Recognition of a bacterial monooxygenase by a nanobody

The surface covered by this nanobody lay across the strands, helices and loops of an antibiotic biosynthesis monooxygenase from a Gemmatimonadota bacterium. The strands offered polar side chains and exposed backbone, while the neighboring helices and loops supplied much of the nonpolar surface. All structures and binding effects described here were predicted by computation, and none was measured.

Target sequence: MRSRPLHSEGSSSSRRRCLAITRINQFQAKPGEAAALREFLRSVIGLIRDAPGCRSCELLSQHDDPTRLAIIEVWDSIDAHQAAASGIPPTLLKRAQTLFAGPAQGAYYDPVSEEATHD

Starting nanobody: QLQLVESGGGLVQPGGSLRLSCAASGFTFSHHDMAWVRQPHGKGLEYIAQIQPIFPFFYYSDSVKGRFTISRDNAKNTLYLQMNSLKPEDTAMYYCAKSSMNKEDGIIYKGQGTQVTVSS

The two are predicted to dock like this:
């Protein structure tokens, strides 16, 4: 086992060092734009994968519908995810508008502990 | 309690501009996708723009693309919509909305809205 877990010393305001946050974002391409959307999302992933606090980032295509794509990202924190956005060129964002069939659907997810806090 | 309060609507001539604001409270604004939706009188809701908190994927419906700009100020918990080149077809109640995973169901938390009327 070689991982040095992303233990940050010691900020008293940020003591959840071993917990991660997952961002899941879902997209649907306009008819005929699936390949273009996939390549666009690959370029976005390429910009964020090396950002501080990114633990993983994976682009997925729905098995039987290539117009539906998802990105699953795991970050040290929501703050780390939000700090990484400053590197995305505005021209990439503008291009996305020509590719989407509707709004992207995104949310942050916490891991669910085995100590089910509500049962 | 969660609140979304829209403002900035009014009466404007075709070709004019308006800027809408939405003050958000009662939740962590910077963690959520936000949207503007509108409802022309007697019709259903239309998603017109969306902004995500980070790595912002902007979405604009074809009916507003190139004329409207969504933006947010996470430090002020405020969502904005700049509306330019307004047309009579843009007349509607405009709502700030917290994002939904299913746009078809239309179950979105939204405020009371601000009326935009584009008329000569």

Numbering is sequential along each chain and follows no antibody convention. At the outset, binder D33 formed a salt bridge with target R23, and binder Q52 made hydrogen bonds to target R23 and N25. The binder loop from I54 to F58 lay mainly against the helices, and binder Y47, Q50 and Y59 gathered around target P103. Each mutant was made from, and compared with, the best design so far, called the reference.

With the replacement Y59S, predicted affinity fell. The binder's tyrosine had rested on target G102 and P103, and the serine mutant could not be placed reliably. An aromatic ring makes a good partner for proline and for the exposed backbone of glycine, so the loss of that broad surface was a likely cause. The starting design remained the reference.

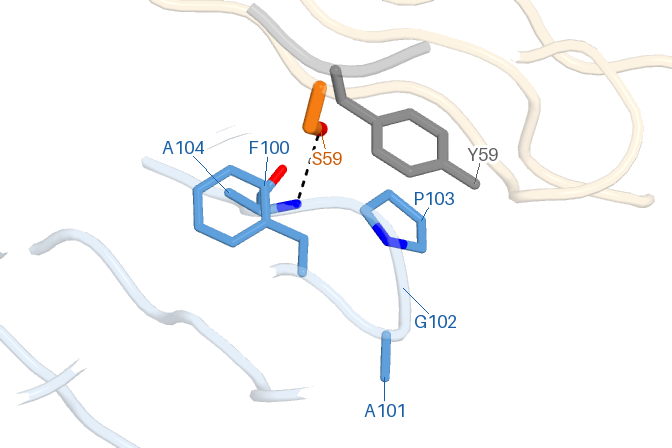
Y59S beside target G102 and P103, with the old side chain in gray, the new one in orange and target residues in blue. Dashes in these pictures mark polar contacts in a single prediction; a bond that most other predictions lack is treated as absent in the text.

F58I brought a predicted gain and was carried into the reference. Both phenylalanine and isoleucine lay against target L93. The branched aliphatic side chain may have fitted the leucine more comfortably, but the contacts alone did not explain the difference.

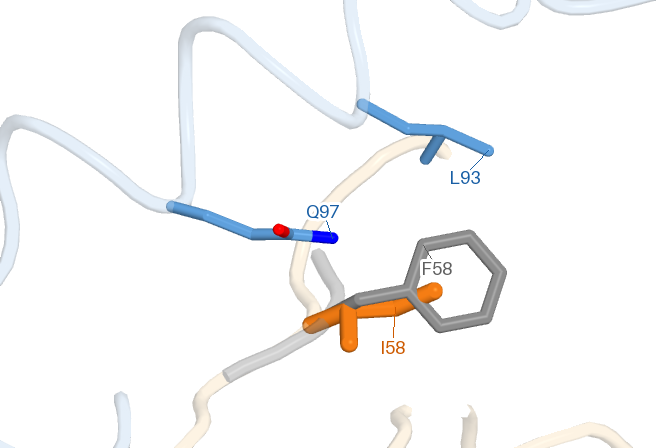
F58I with target L93 and Q97.

D33S was predicted to be harmful and was set aside. The binder's aspartate had paired with target R23 and accepted a hydrogen bond from the backbone of target G106, whereas the mutant had no dependable binding geometry. Serine can form hydrogen bonds, but it is shorter and uncharged, and presumably could not stand in for a carboxylate facing arginine.

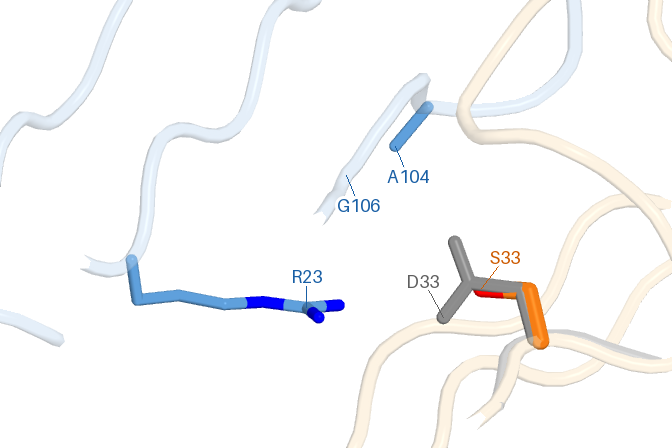
D33S laid onto the earlier design's pose, with target R23, A104 and G106.

D33Y produced a large predicted loss. The salt bridge to target R23 and the hydrogen bond to target G106 again gave way to an uncertain pose. Tyrosine removed the charge, as serine had, and may also have crowded a site suited to a short side chain. The reference kept D33.

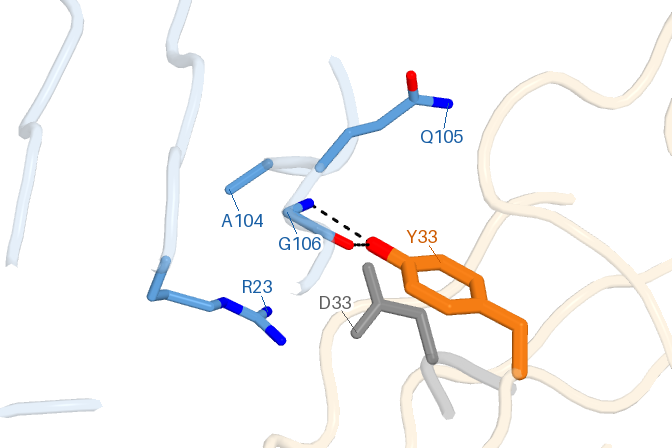
D33Y near target R23, Q105 and G106.

The modelled interface improved with I54G, which became the new reference. Isoleucine had pressed against target H81, Q82 and A85, while glycine only grazed target Q82, A85 and Y108. Binder I58 also lost its contact with target L93. Since the gain came with less packing, it may have reflected relief of crowding against the helix, or a backbone conformation more accessible to glycine.

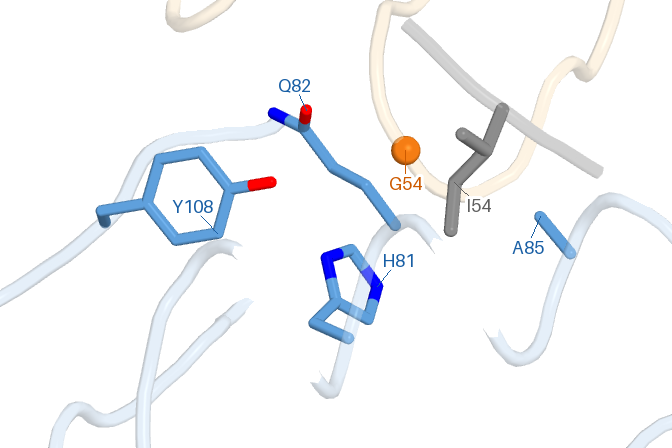
I54G with target H81, Q82, A85 and Y108.

P56L left predicted affinity about where it was. Proline had touched target L93, and leucine reached target A85 and I88 as well. The wider nonpolar contact brought no evident benefit, and the replacement was not kept.

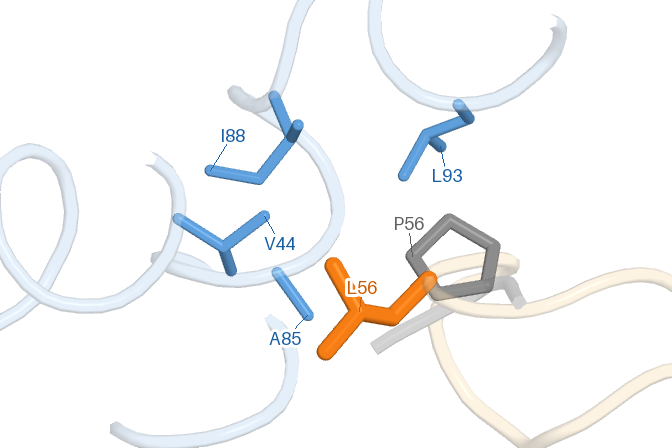
P56L among target V44, A85, I88 and L93.

F55M was predicted to be harmless, though it did not displace the reference. Phenylalanine had occupied a nonpolar patch formed by target V44, I48, A85 and I88, and methionine retained all of these partners except A85. A flexible hydrophobic chain appeared to serve as well as the ring.

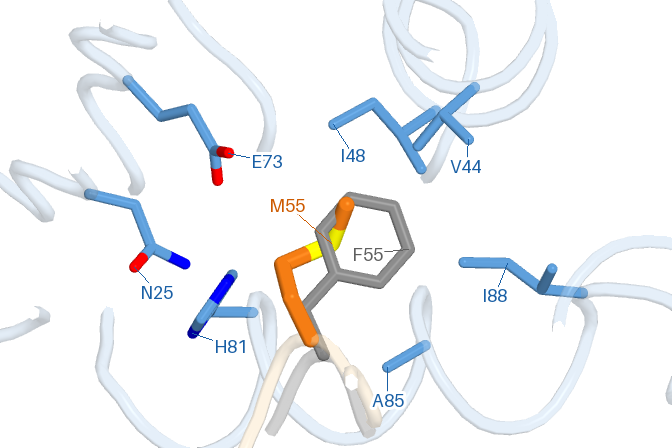
F55M with target V44, I48, A85 and I88.

The predicted effect of F55G was also neutral, and the reference stood. Glycine gave up the ring's packing and merely brushed target H81 and A85. Elsewhere, binder F57 gained contact with target L93, and binder Q52 lost its hydrogen bond to target R23. Either the rearrangement compensated for the missing ring, or the ring had contributed less than its contacts suggested.

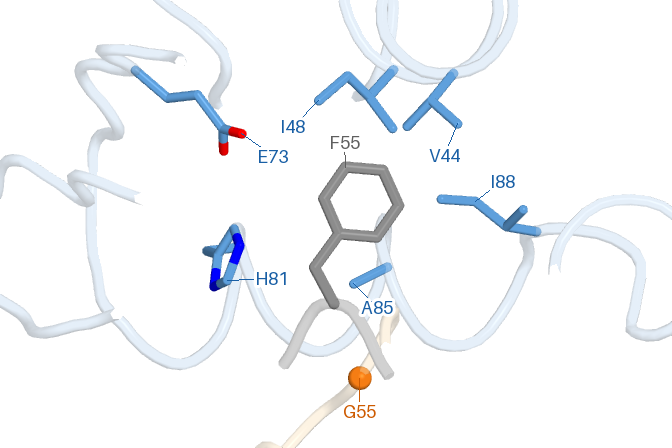
F55G with target V44, I48, H81, A85 and I88.

In G54L+F57V, predicted affinity fell sharply, and neither replacement was kept. Binder F57 had nestled among target F27, F40, L41 and F100, while binder G54 had lain lightly against target Q82, A85 and Y108. No trustworthy pose emerged for the mutant. Valine was probably too short to reach into the largely aromatic cluster, and leucine may have crowded the helix, but their shares of the loss could not be separated.

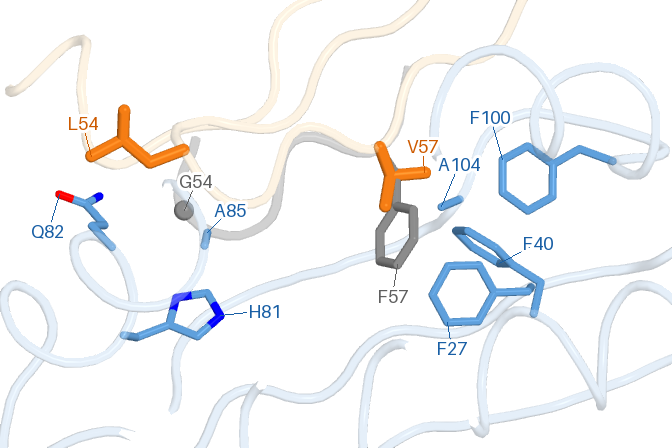
G54L+F57V with target F27, F40, Q82, A85 and F100.

H31Y made no appreciable difference to predicted affinity. In the reference, histidine touched target I78; tyrosine kept that contact and extended to target Y108. Either ring seemed acceptable here, and the histidine was retained.

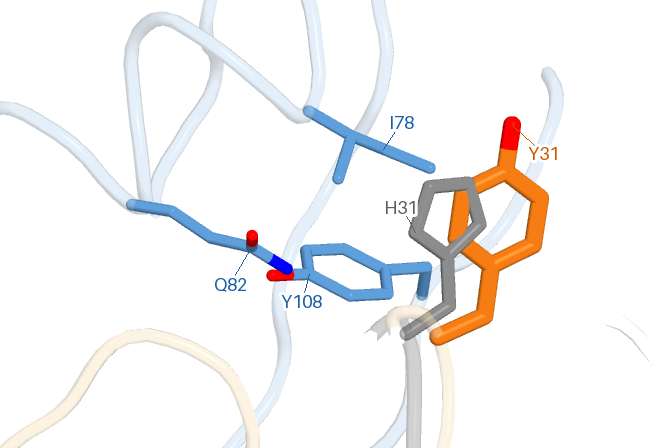
H31Y beside target I78, Q82 and Y108.

With P53Y the modelled interface deteriorated markedly, so the proline stayed. It had made only glancing contact with target R23, Q82 and Y108, whereas tyrosine lay against target I78, Q82 and Y108 and formed a hydrogen bond to Q82. Binder F57 also reached target L93. However, hydrogen bonds disappeared between the binder S30 backbone and target Q82, binder D33 and target G106, and binder Q52 and target R23. The large ring apparently made room for itself at the expense of the surrounding polar network.

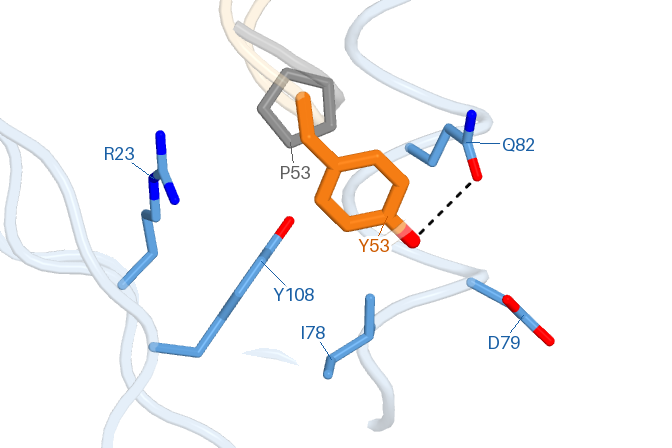
P53Y with target R23, I78, Q82 and Y108.

P53M+G54K had a negative predicted effect and was not carried forward. Where the original residues had scarcely met the surface, methionine leaned on target R23, Q82 and Y108, and lysine on target Q82. Binder D33 again lost its hydrogen bond to target G106. Although neither replacement was isolated, the result fitted the idea that this turn had little room for bulk.

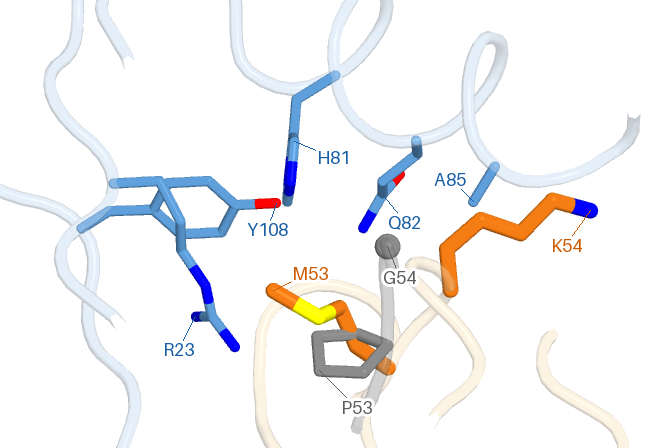
P53M+G54K with target R23, Q82, A85 and Y108.

Predicted affinity was essentially unchanged by E104Q. Neither glutamate nor glutamine at this binder position held a persistent contact with the target, which suggested that the charge mattered little to recognition. The reference stayed as it was.

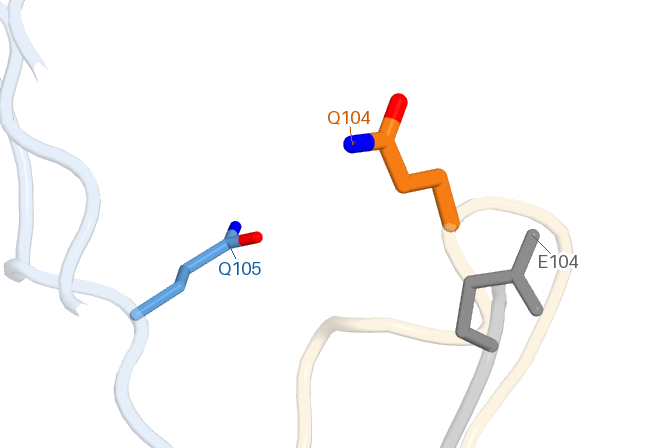
E104Q near target Q105, with the old binder laid onto the new pose.

P56A+M101P was predicted to be helpful, and both replacements entered the reference. Binder M101 had touched target Q26 and Q105 in the starting design but by now had no stable partner. Proline in its place lay along target Q105, G106 and A107, and its ring may have steadied the binder loop against that strand. At binder position 56, alanine exchanged contact with target L93 for A85. Binder P53 also settled onto target Q82, while binder F55 withdrew from target V44, I48 and I88. The gain could be credited only to the pair.

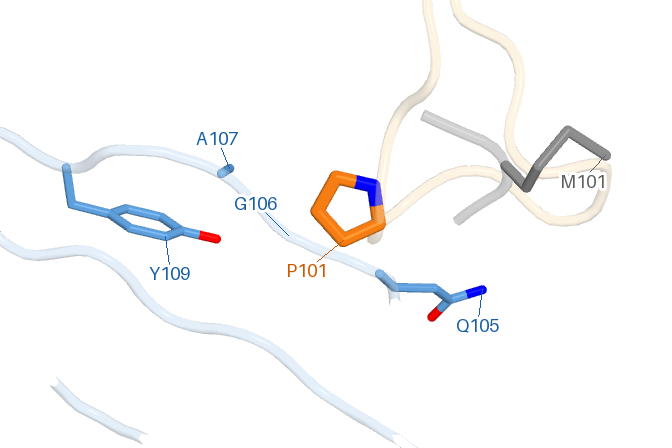
M101P with target Q105, G106, A107 and Y109, the old binder laid onto the new pose.

F55G, made in this new background, gave neither a predicted gain nor a loss and was not adopted. Phenylalanine now only skimmed target L93, as did glycine, and binder F57 gained contact with target V44. The side chain at binder position 55 thus seemed dispensable whether or not it was packed against the target.

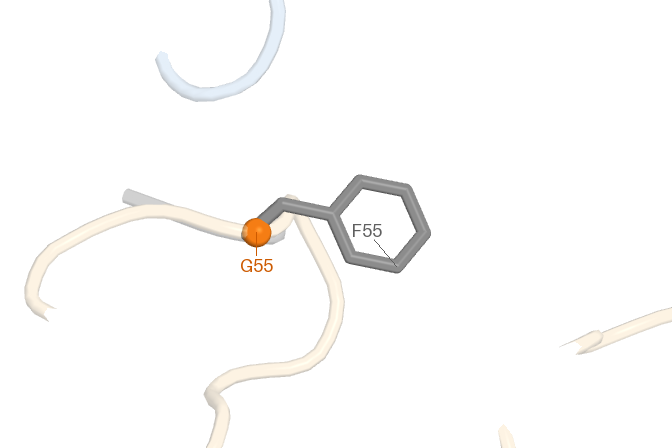
F55G, with no target residue close enough to be drawn.

F57I+Y59T led to a predicted loss, and the reference kept both rings. Binder F57 had contacted target F27, F40, L41 and F100, but isoleucine reached only target F27 and A104. Threonine preserved the tyrosine's contact with target P103 and lost that with G102. Both smaller side chains covered less of their sites, and either or both could have been responsible.

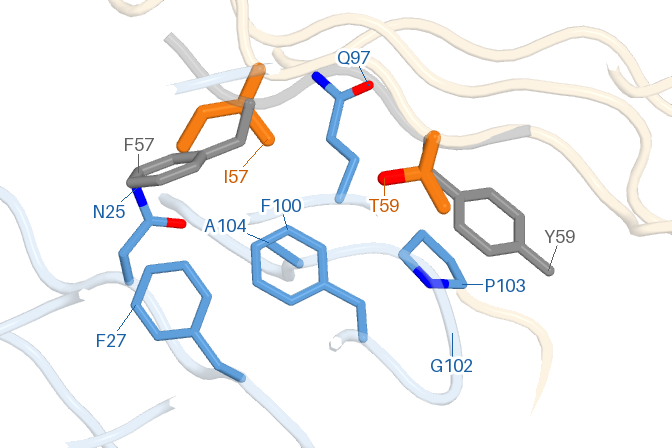
F57I+Y59T with target F27, F100, G102, P103 and A104.

Predicted affinity rose with I108D, and this mutant became the reference. Neither isoleucine nor aspartate at this binder position made lasting contact with the target, although binder F57 gained contact with target V44. An indirect effect on loop conformation was possible, but the contacts left the cause unresolved.

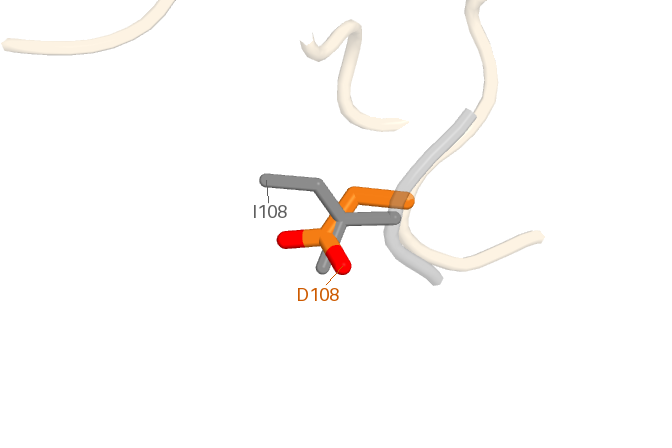
I108D, with no target residue near enough to be shown.

The best design of the series carried I54G+P56A+F58I+M101P+I108D. Its modelled interface was far better than that of the starting nanobody and was predicted with confidence.

Final nanobody: QLQLVESGGGLVQPGGSLRLSCAASGFTFSHHDMAWVRQPHGKGLEYIAQIQPGFAFIYYSDSVKGRFTISRDNAKNTLYLQMNSLKPEDTAMYYCAKSSPNKEDGIDYKGQGTQVTVSS

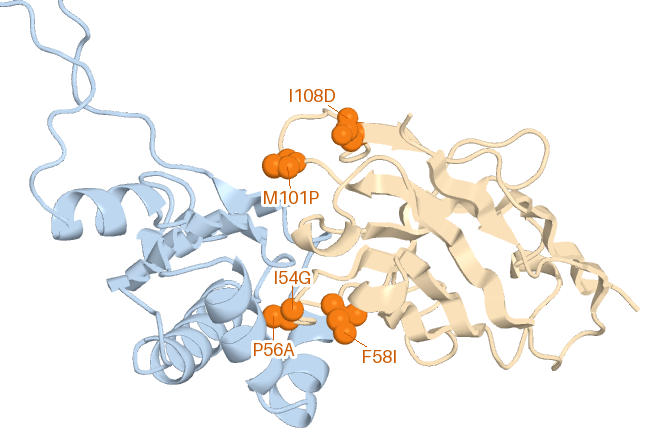
The whole final complex, with the target in pale blue, the binder in pale orange and the side chains that differ from the start as orange spheres.

Taken together, the predictions favored a binder that combined a polar anchor with aromatic packing. Aspartate at binder position 33 faced target R23, supported by binder Q52, and neither serine nor tyrosine could replace it. Tyrosine at binder position 59 suited the target's G102 and P103 loop. Phenylalanine at binder position 57 suited the cluster around target F27, F40, L41 and V44, although it was replaced only in combination with other changes.

Around these anchors, the predictions favored compact binder residues: proline at 53, glycine at 54 and, as a pair, alanine at 56 with proline at 101. In the final model, binder G54 made backbone hydrogen bonds with target S86. Isoleucine at binder position 58 and aspartate at 108 were also preferred without a clear structural reason, while binder positions 31, 55 and 104 tolerated the replacements tried. The changes to avoid were removing the charge opposite target R23, shrinking the aromatic anchors, and adding bulk at binder positions 53 and 54, where new contacts could come at the cost of existing hydrogen bonds.